The target was cytochrome c from Alphaproteobacteria.

Target sequence: MIRWLFAAALLSAIAPPASAEWTKNQRVRFVGSCIEGCQATPNLSGPGKAACPTACNCLADQGEKTMTPADFEEADKAAAKDKMTPKMDELAKHFPACARQALGR

Starting nanobody binder, numbered sequentially along the chain: QVQLVESGGGLVQAGGSLRLSCTASGRTSGIASMAWFRQAPGKEREFLATVNFIDDNTYYMDSVKGRFTISRDKGKNTVYLQMDSLKPEDTAVYYCTAFVPGFRWRLYWGQGTQVTVSS

Folding the sequences together gives this model.
Amino acid sequence: MIRWLFAAALLSAIAPPASAEWTKNQRVRFVGSCIEGCQATPNLSGPGKAACPTACNCLADQGEKTMTPADFEEADKAAAKDKMTPKMDELAKHFPACARQALGR
Amino acid sequence: QVQLVESGGGLVQAGGSLRLSCTASGRTSGIASMAWFRQAPGKEREFLATVNFIDDNTYYMDSVKGRFTISRDKGKNTVYLQMDSLKPEDTAVYYCTAFVPGFRWRLYWGQGTQVTVSS
């Protein structure tokens, strides 16, 4: 008698209920990658590099308003294939404003 | 998903001037900086100048400082390279780049425009 096929299906519902916030792991991954890319901007000034953490946290705050944890993982998978999801593309539009705010402009 | 089109290359006499332009199209909303590189025959690709859209700072390599000027058109994703006092050693293919930070940063390249400086 074989009865273990249905127990595995109940574990597939691990996604948290629809809190709009990213998990701590997701936010840390996003902010870390954003700062690394921001500071790698060719010949960014010292003040510009110092503003990257603030600009990237601004962008993460915006991302948590518009992207669910599932949307984040979709975007991460697409990025591994050198692609961008529509929601990640929309988020990227906020970076110039976040950068200006971080510089006090 | 960003396309860059350079223009303004050509043949010029030593001591002359050229103005290059580069227009970004497609998904341009996240561009944080644009830059110019060149590659002379038999040489490695060389960084020349950048304008940062975050803080509006410019930077130039010593080899072109005082002769080349990078600028941008803020209403368009267009940058320019004004090249004055051109020398035969400035002969190269000139490339435009655009840097897009975000979840995974991206660097985009144009196809290049030829600049030839004759003595």

All structures and outcomes here came from computational prediction, and binding was never measured.

## Mutant 1

S29H+L107E altered the binder's CDR1 and CDR3. The old residues had no assignable contacts, because the starting design could not be placed reliably on the target. Predicted binding was weaker. The mutant also lacked a dependable pose, leaving no structural explanation, and was dropped.

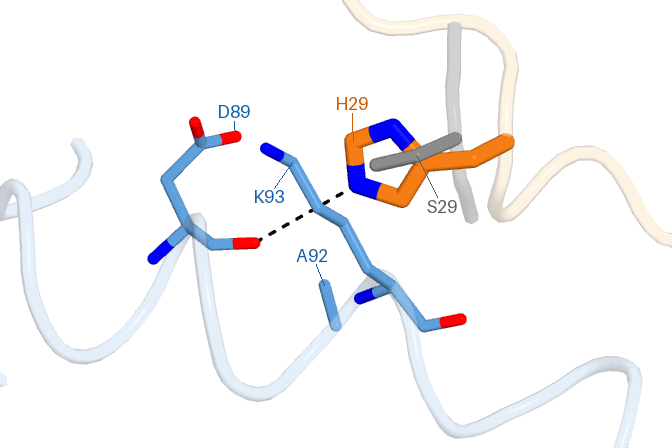
S29H is shown near target D89, A92 and K93, with the old side chain gray, the new one orange and target residues blue. Throughout, dashed lines are the polar contacts of just the one model drawn; the text counts only contacts that most of the models share.

## Mutant 2

F99R+P101I+L107V changed three CDR3 residues of the starting design, none with known partners. Predicted binding was stronger, and this became the working design. R99 hydrogen-bonded to target T41 and the G37 backbone and lay against P42, while I101 met target F95. V107 made no lasting contact. Polar and hydrophobic anchors together probably settled the loop.

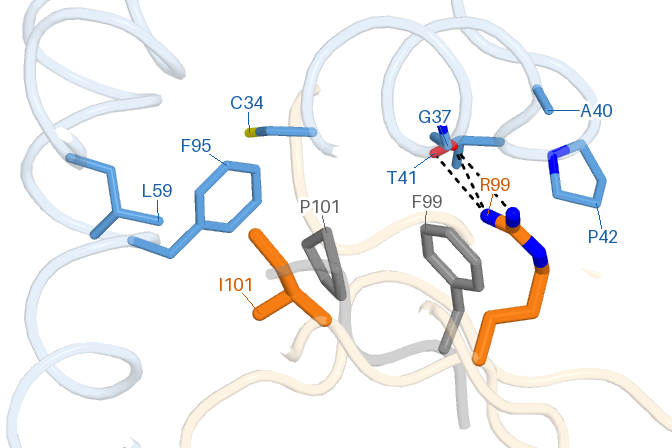
F99R and P101I are shown with target G37, T41, P42 and F95.

## Mutant 3

N52L+F103L came next. In CDR2, N52 had touched target T41 and hydrogen-bonded to the N43 backbone; in CDR3, F103 had nestled among target F30, F72, A75, D76, A79 and M88. The pair was expected to reduce affinity sharply. No reliable pose remained, perhaps because leucine could not replace the asparagine's hydrogen bond or fitted the pocket differently.

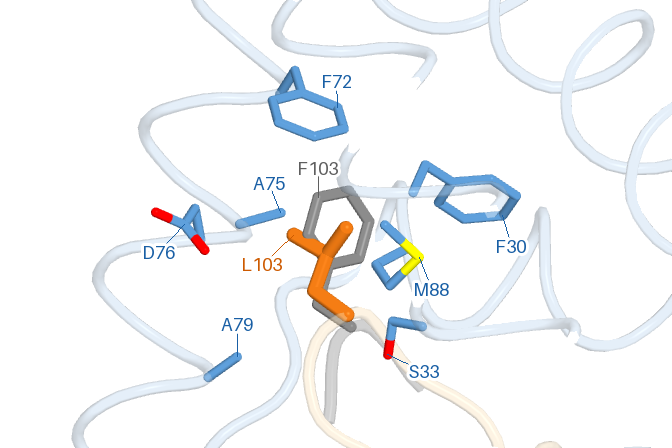
F103L is shown among target F30, F72, D76 and M88.

## Mutant 4

R27S+R99L removed two arginines. R27 in CDR1 had touched target M84 and formed a salt bridge with D89, while R99 had bonded to target G37 and T41. Predicted binding weakened. S27 retained only the M84 contact, L99 merely leaned on T41, and binder Q1 lost its bond to the target D82 backbone. The missing polar interactions were the likely cost.

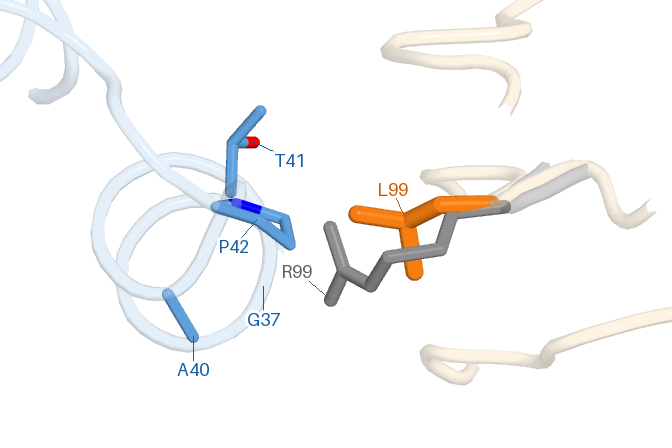
R99L is shown beside target G37, T41 and P42.

## Mutant 5

T50F+F103V enlarged a CDR2 residue that had grazed target N43 and shrank the one in the target's F30/F72/M88 pocket. Predicted binding was weaker, and the pose became uncertain. Valine may have underfilled the pocket, or phenylalanine may have crowded the target loop.

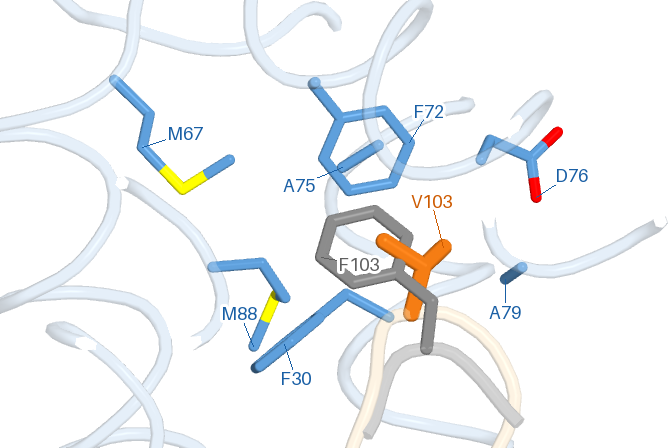
F103V is shown with target F30, F72 and M88.

## Mutant 6

S29D+F103Y added a charge where the binder had rested against target A92 and K93, and a hydroxyl to the ring in the pocket. These substitutions were expected to reduce affinity. Without a trustworthy pose the cause was unclear, though burying a hydroxyl among mostly nonpolar side chains is often costly.

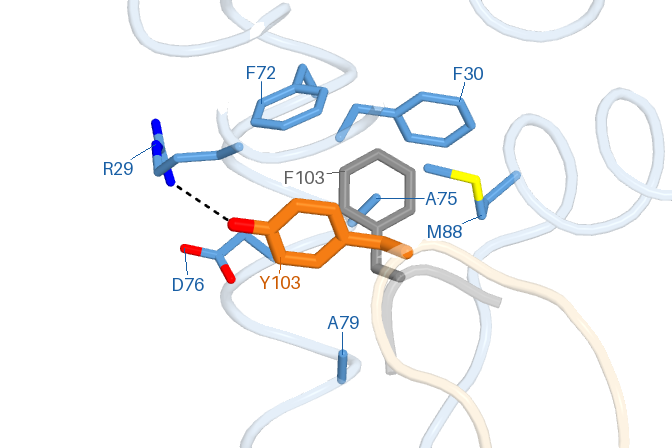
F103Y is shown with target F30, F72, D76 and M88.

## Mutant 7

N52S+D55G+R106S shortened three polar residues. In CDR2, N52 had bonded to the target N43 backbone and D55 to the side chain and backbone of target S45; in CDR3, R106 had paired with target D82. Predicted binding was much weaker, with no settled pose. The smaller residues probably could not reach these partners.

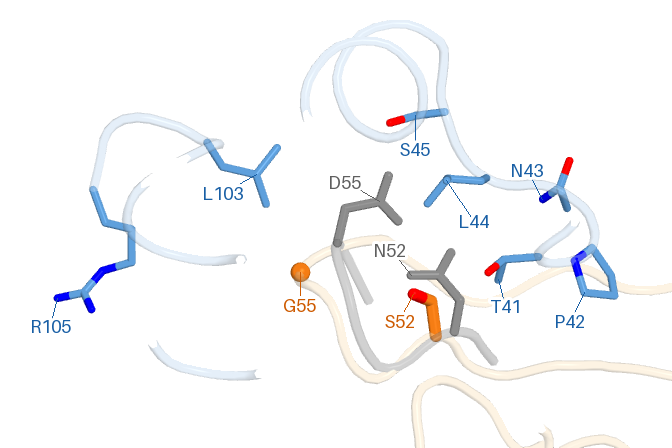
D55G and N52S are shown along target T41, N43 and S45.

## Mutant 8

R99Y+R104Y+V107E affected CDR3, where R99 had engaged target G37, T41 and P42, R104 had touched target A79, and V107 had no regular partner. Predicted binding was essentially unchanged, so the working design stayed. Y99 kept the G37 bond and covered target A40 through P42, Y104 hydrogen-bonded to target D76, and E107 remained free. Binder N52 lost its contacts, however, so gains and losses may have cancelled.

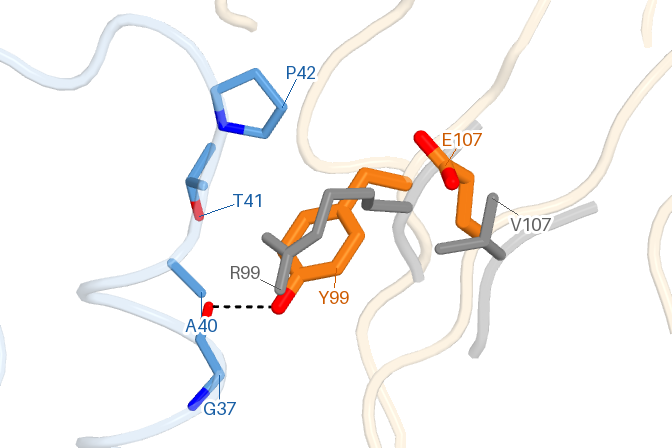
R99Y and V107E are shown with target G37, A40, T41 and P42.

## Mutant 9

S33I+T58N replaced a CDR1 serine that had skimmed target T41 and P42, and a CDR2 threonine whose backbone had bonded to target N43. A large drop in affinity was predicted. The mutant could not be positioned reliably; isoleucine may have been too bulky so near the target loop.

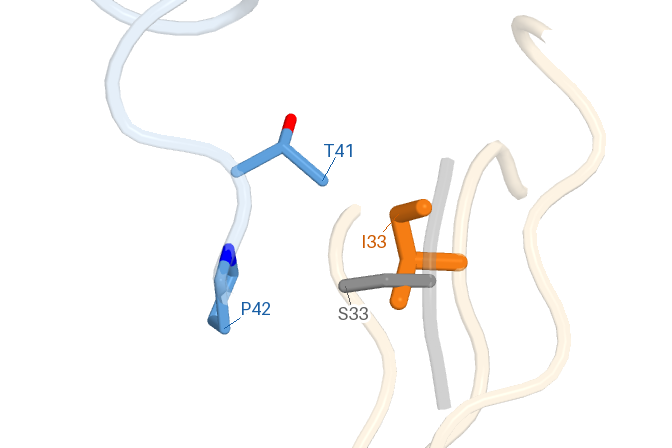
S33I is shown beside target T41 and P42.

## Mutant 10

G30Y+I101E changed a CDR1 glycine at the fringe of target A92 and the isoleucine against target F95. Predicted binding stayed about level, and neither substitution was kept. Y30 still only brushed A92, E101 traded F95 for a glancing contact with target C34, and binder R99 lost its bond to target T41. The contacts did not explain this tolerance.

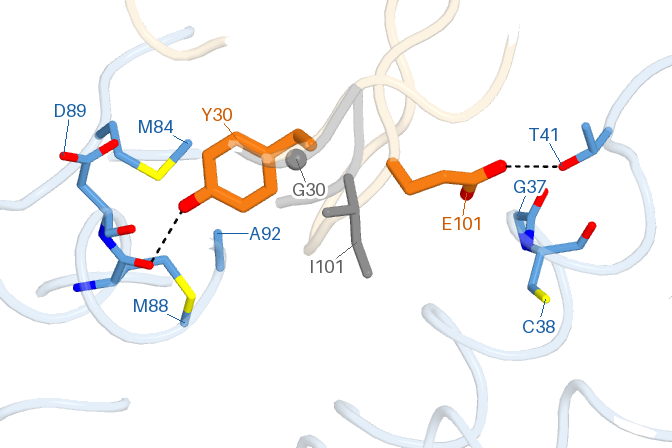
I101E and G30Y are shown with target C38, T41, M88 and A92.

## Mutant 11

R99S+G102K replaced the arginine bonded to target G37 and T41 and a CDR3 glycine that had lightly touched target M88. The combination was expected to reduce affinity. K102 reached target M84, but S99 had no steady partner, and binder N52 and I54 both left target T41. Serine was probably too short to hold this region.

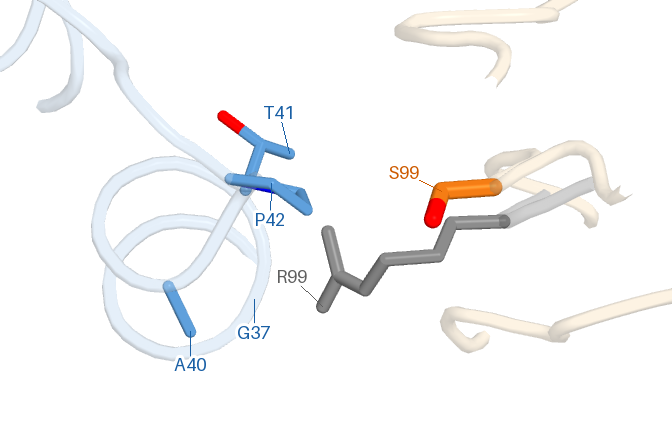
R99S is shown near target G37, T41 and P42.

## Mutant 12

T58Y+I101L altered the residue whose backbone had bonded to target N43 and the one touching target F95. Predicted binding was stronger, making this the new working design. Y58 preserved the backbone bond, and L101 contacted target L59 and A92 as well as F95, although binder R99 lost its bond to target T41. Leucine's branching may have suited this hydrophobic patch, but its effect was not isolated.

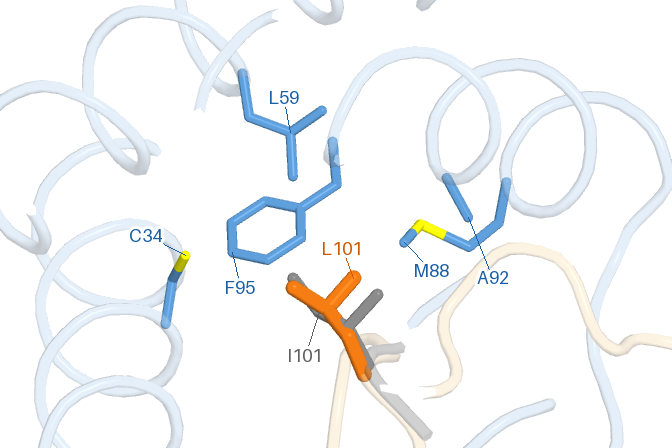
I101L is shown with target L59, A92 and F95.

## Mutant 13

F103K+R104Y changed neighbors in CDR3. F103 had occupied the pocket, now including target M67, while R104 had formed a salt bridge with target D76 and touched A79 and A80. Predicted binding fell steeply, and no credible pose emerged. Placing a charged lysine among nonpolar residues was the likeliest problem.

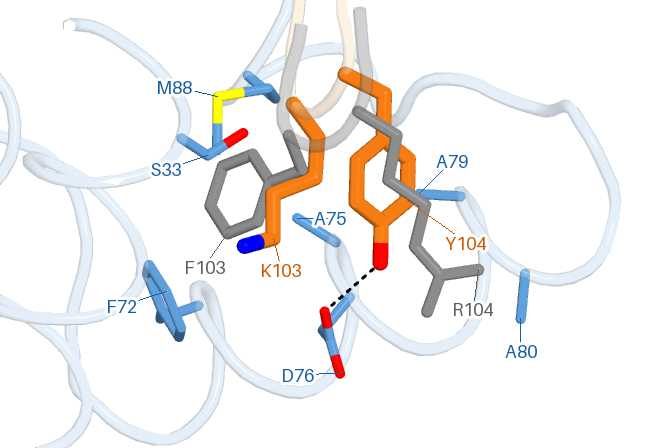
F103K and R104Y are shown with target F72, D76, A79 and M88.

## Mutant 14

D55N+F103Y neutralized the aspartate bonded to target S45 and again added a hydroxyl to the pocket residue. This pairing was expected to reduce affinity greatly. The pose was unresolved. Asparagine may have accepted hydrogen bonds less well, and the result, like mutant 6, suggested that tyrosine fitted poorly.

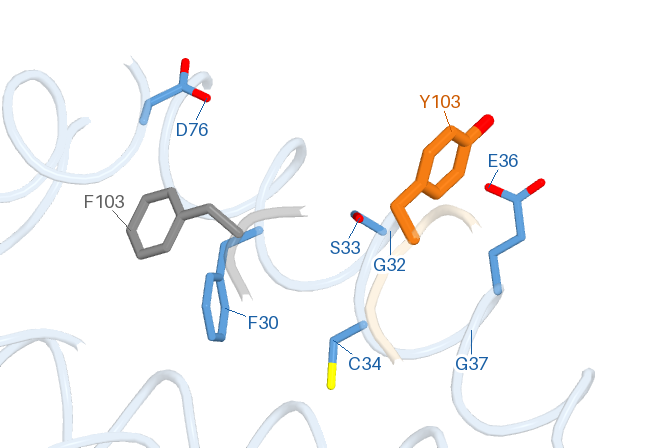
F103Y, laid onto the earlier design's pose, is shown near target F30, S33 and D76.

## Mutant 15

F103I+R104Y replaced the pocket phenylalanine and the arginine paired with target D76. Predicted binding was stronger, and both entered the working design. I103 contacted target F30, F72, A75, D76 and M88, while Y104 hydrogen-bonded to D76 and lay against A79. Binder S29 also gained bonds to target D89. Mutant 13 differed only in having lysine at binder position 103, which suggested that the pocket preferred a nonpolar occupant.

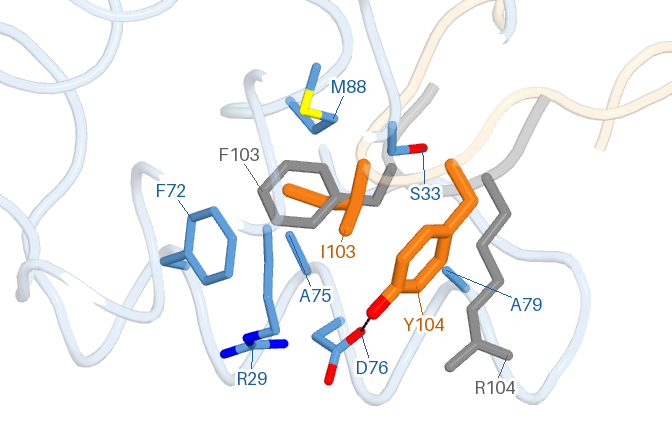
F103I and R104Y are shown with target F72, D76, A79 and M88.

## Mutant 16

S29T+I103D added a methyl group to the serine bonded to target D89 and put an acid in place of the pocket isoleucine. Predicted binding was far weaker, with no dependable pose. A buried carboxylate near target D76 was probably unfavorable, though threonine may also have contributed.

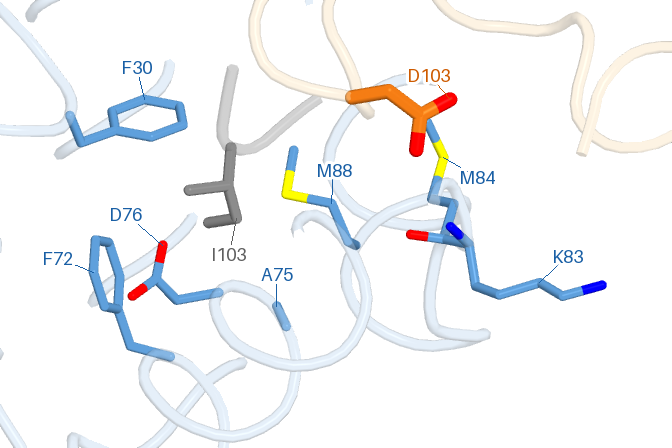
I103D, laid onto the earlier design's pose, is shown with target F30, F72, D76 and M88.

## Mutant 17

S29R+Y108F changed the serine nestled against target D89, A92 and K93, and a CDR3 tyrosine hydrogen-bonded to target D82. The substitutions were expected to reduce affinity substantially. R29 only grazed D89 and A92, F108 made no stable contact, and binder Q1 and R27 lost their bonds to the target M84 backbone. Both hydroxyls had probably helped secure this edge.

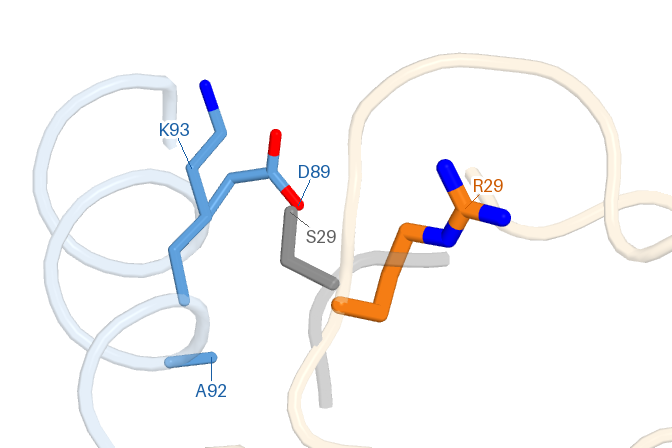
S29R is shown beside target D89, A92 and K93.

## Mutant 18

I54L+D55S altered CDR2, where I54 had lain against target T41, L44 and F95 and D55 had bonded to target S45. Predicted binding was much weaker, and the placement was uncertain. This third setback involving D55 pointed to a role for its carboxylate, although it was never replaced alone.

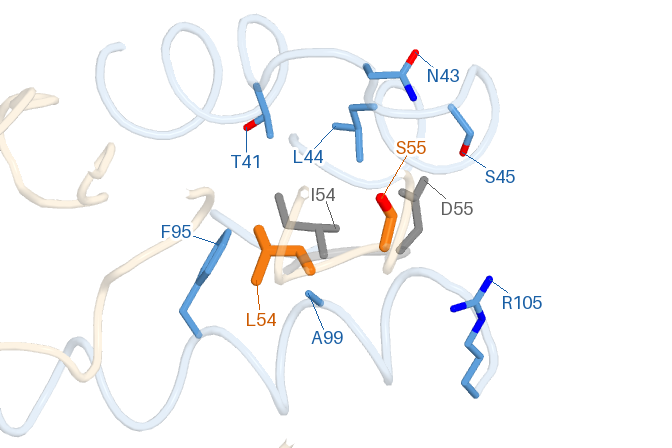
I54L and D55S, laid onto the earlier design's pose, are shown with target T41, L44, S45 and F95.

## Mutant 19

I54F+G102Q enlarged the same isoleucine and the glycine lightly touching target F30, M84 and M88. Affinity was expected to fall markedly. F54 left T41 and L44 for target P96, A99 and L103, keeping F95, while Q102 met M84. Binder Q1 and R27 lost their bonds to the M84 backbone, suggesting that the added bulk had shifted the binder.

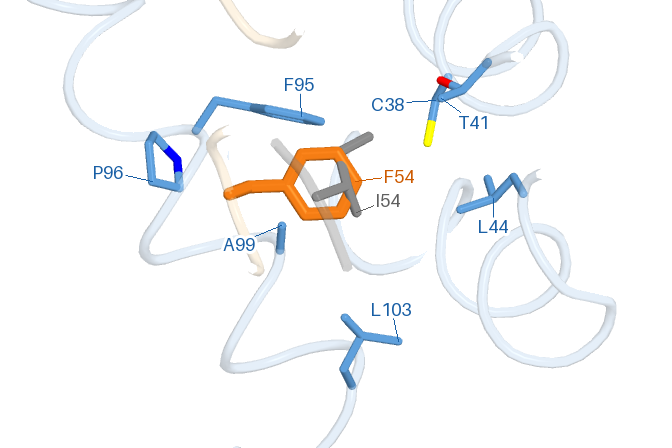
I54F is shown among target T41, L44, F95, P96, A99 and L103.

## What the predictions favored

Mutant 15 was the best design overall, carrying T58Y+F99R+P101L+F103I+R104Y+L107V. It had a confident modelled interface and far stronger predicted binding than the start.

Final sequence: QVQLVESGGGLVQAGGSLRLSCTASGRTSGIASMAWFRQAPGKEREFLATVNFIDDNYYYMDSVKGRFTISRDKGKNTVYLQMDSLKPEDTAVYYCTARVLGIYWRVYWGQGTQVTVSS

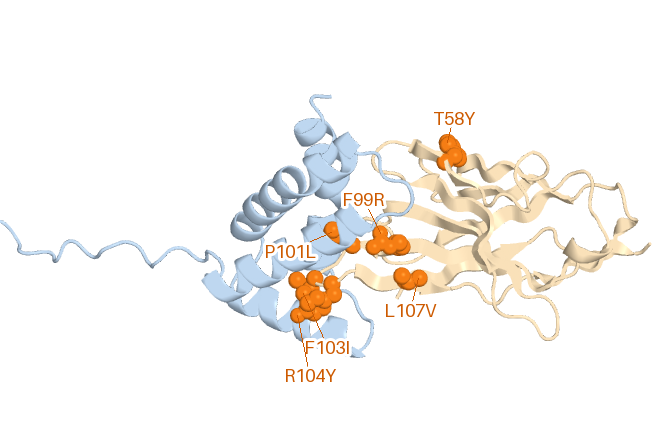
The whole final complex is shown with the target pale blue, the binder pale orange and side chains differing from the start as orange spheres.

The predictions favored a nonpolar residue at binder position 103, in the target's F30/F72/M88 pocket. Isoleucine and phenylalanine served, whereas mutants with charged residues or tyrosine did poorly. So did those with leucine or valine, though accompanying substitutions clouded the cause. Binder L101 and I54 covered the patch around target F95, with position 101 appearing the more tolerant.

Around this core, the models favored hydrogen-bonding side chains. Arginine at binder position 99, or possibly tyrosine, reached target G37, beside the binder's unvaried W105. Binder N52 and D55 held the target's N43 to S45 loop. Binder Y104 engaged target D76, R106 and Y108 engaged target D82, and R27 and the small S29 lay against target D89.

The predictions argued against burying charge in the pocket, removing these polar groups, or adding bulk at binder positions 29, 33, 54 and 102. Because substitutions were always combined, each preference remained an inference.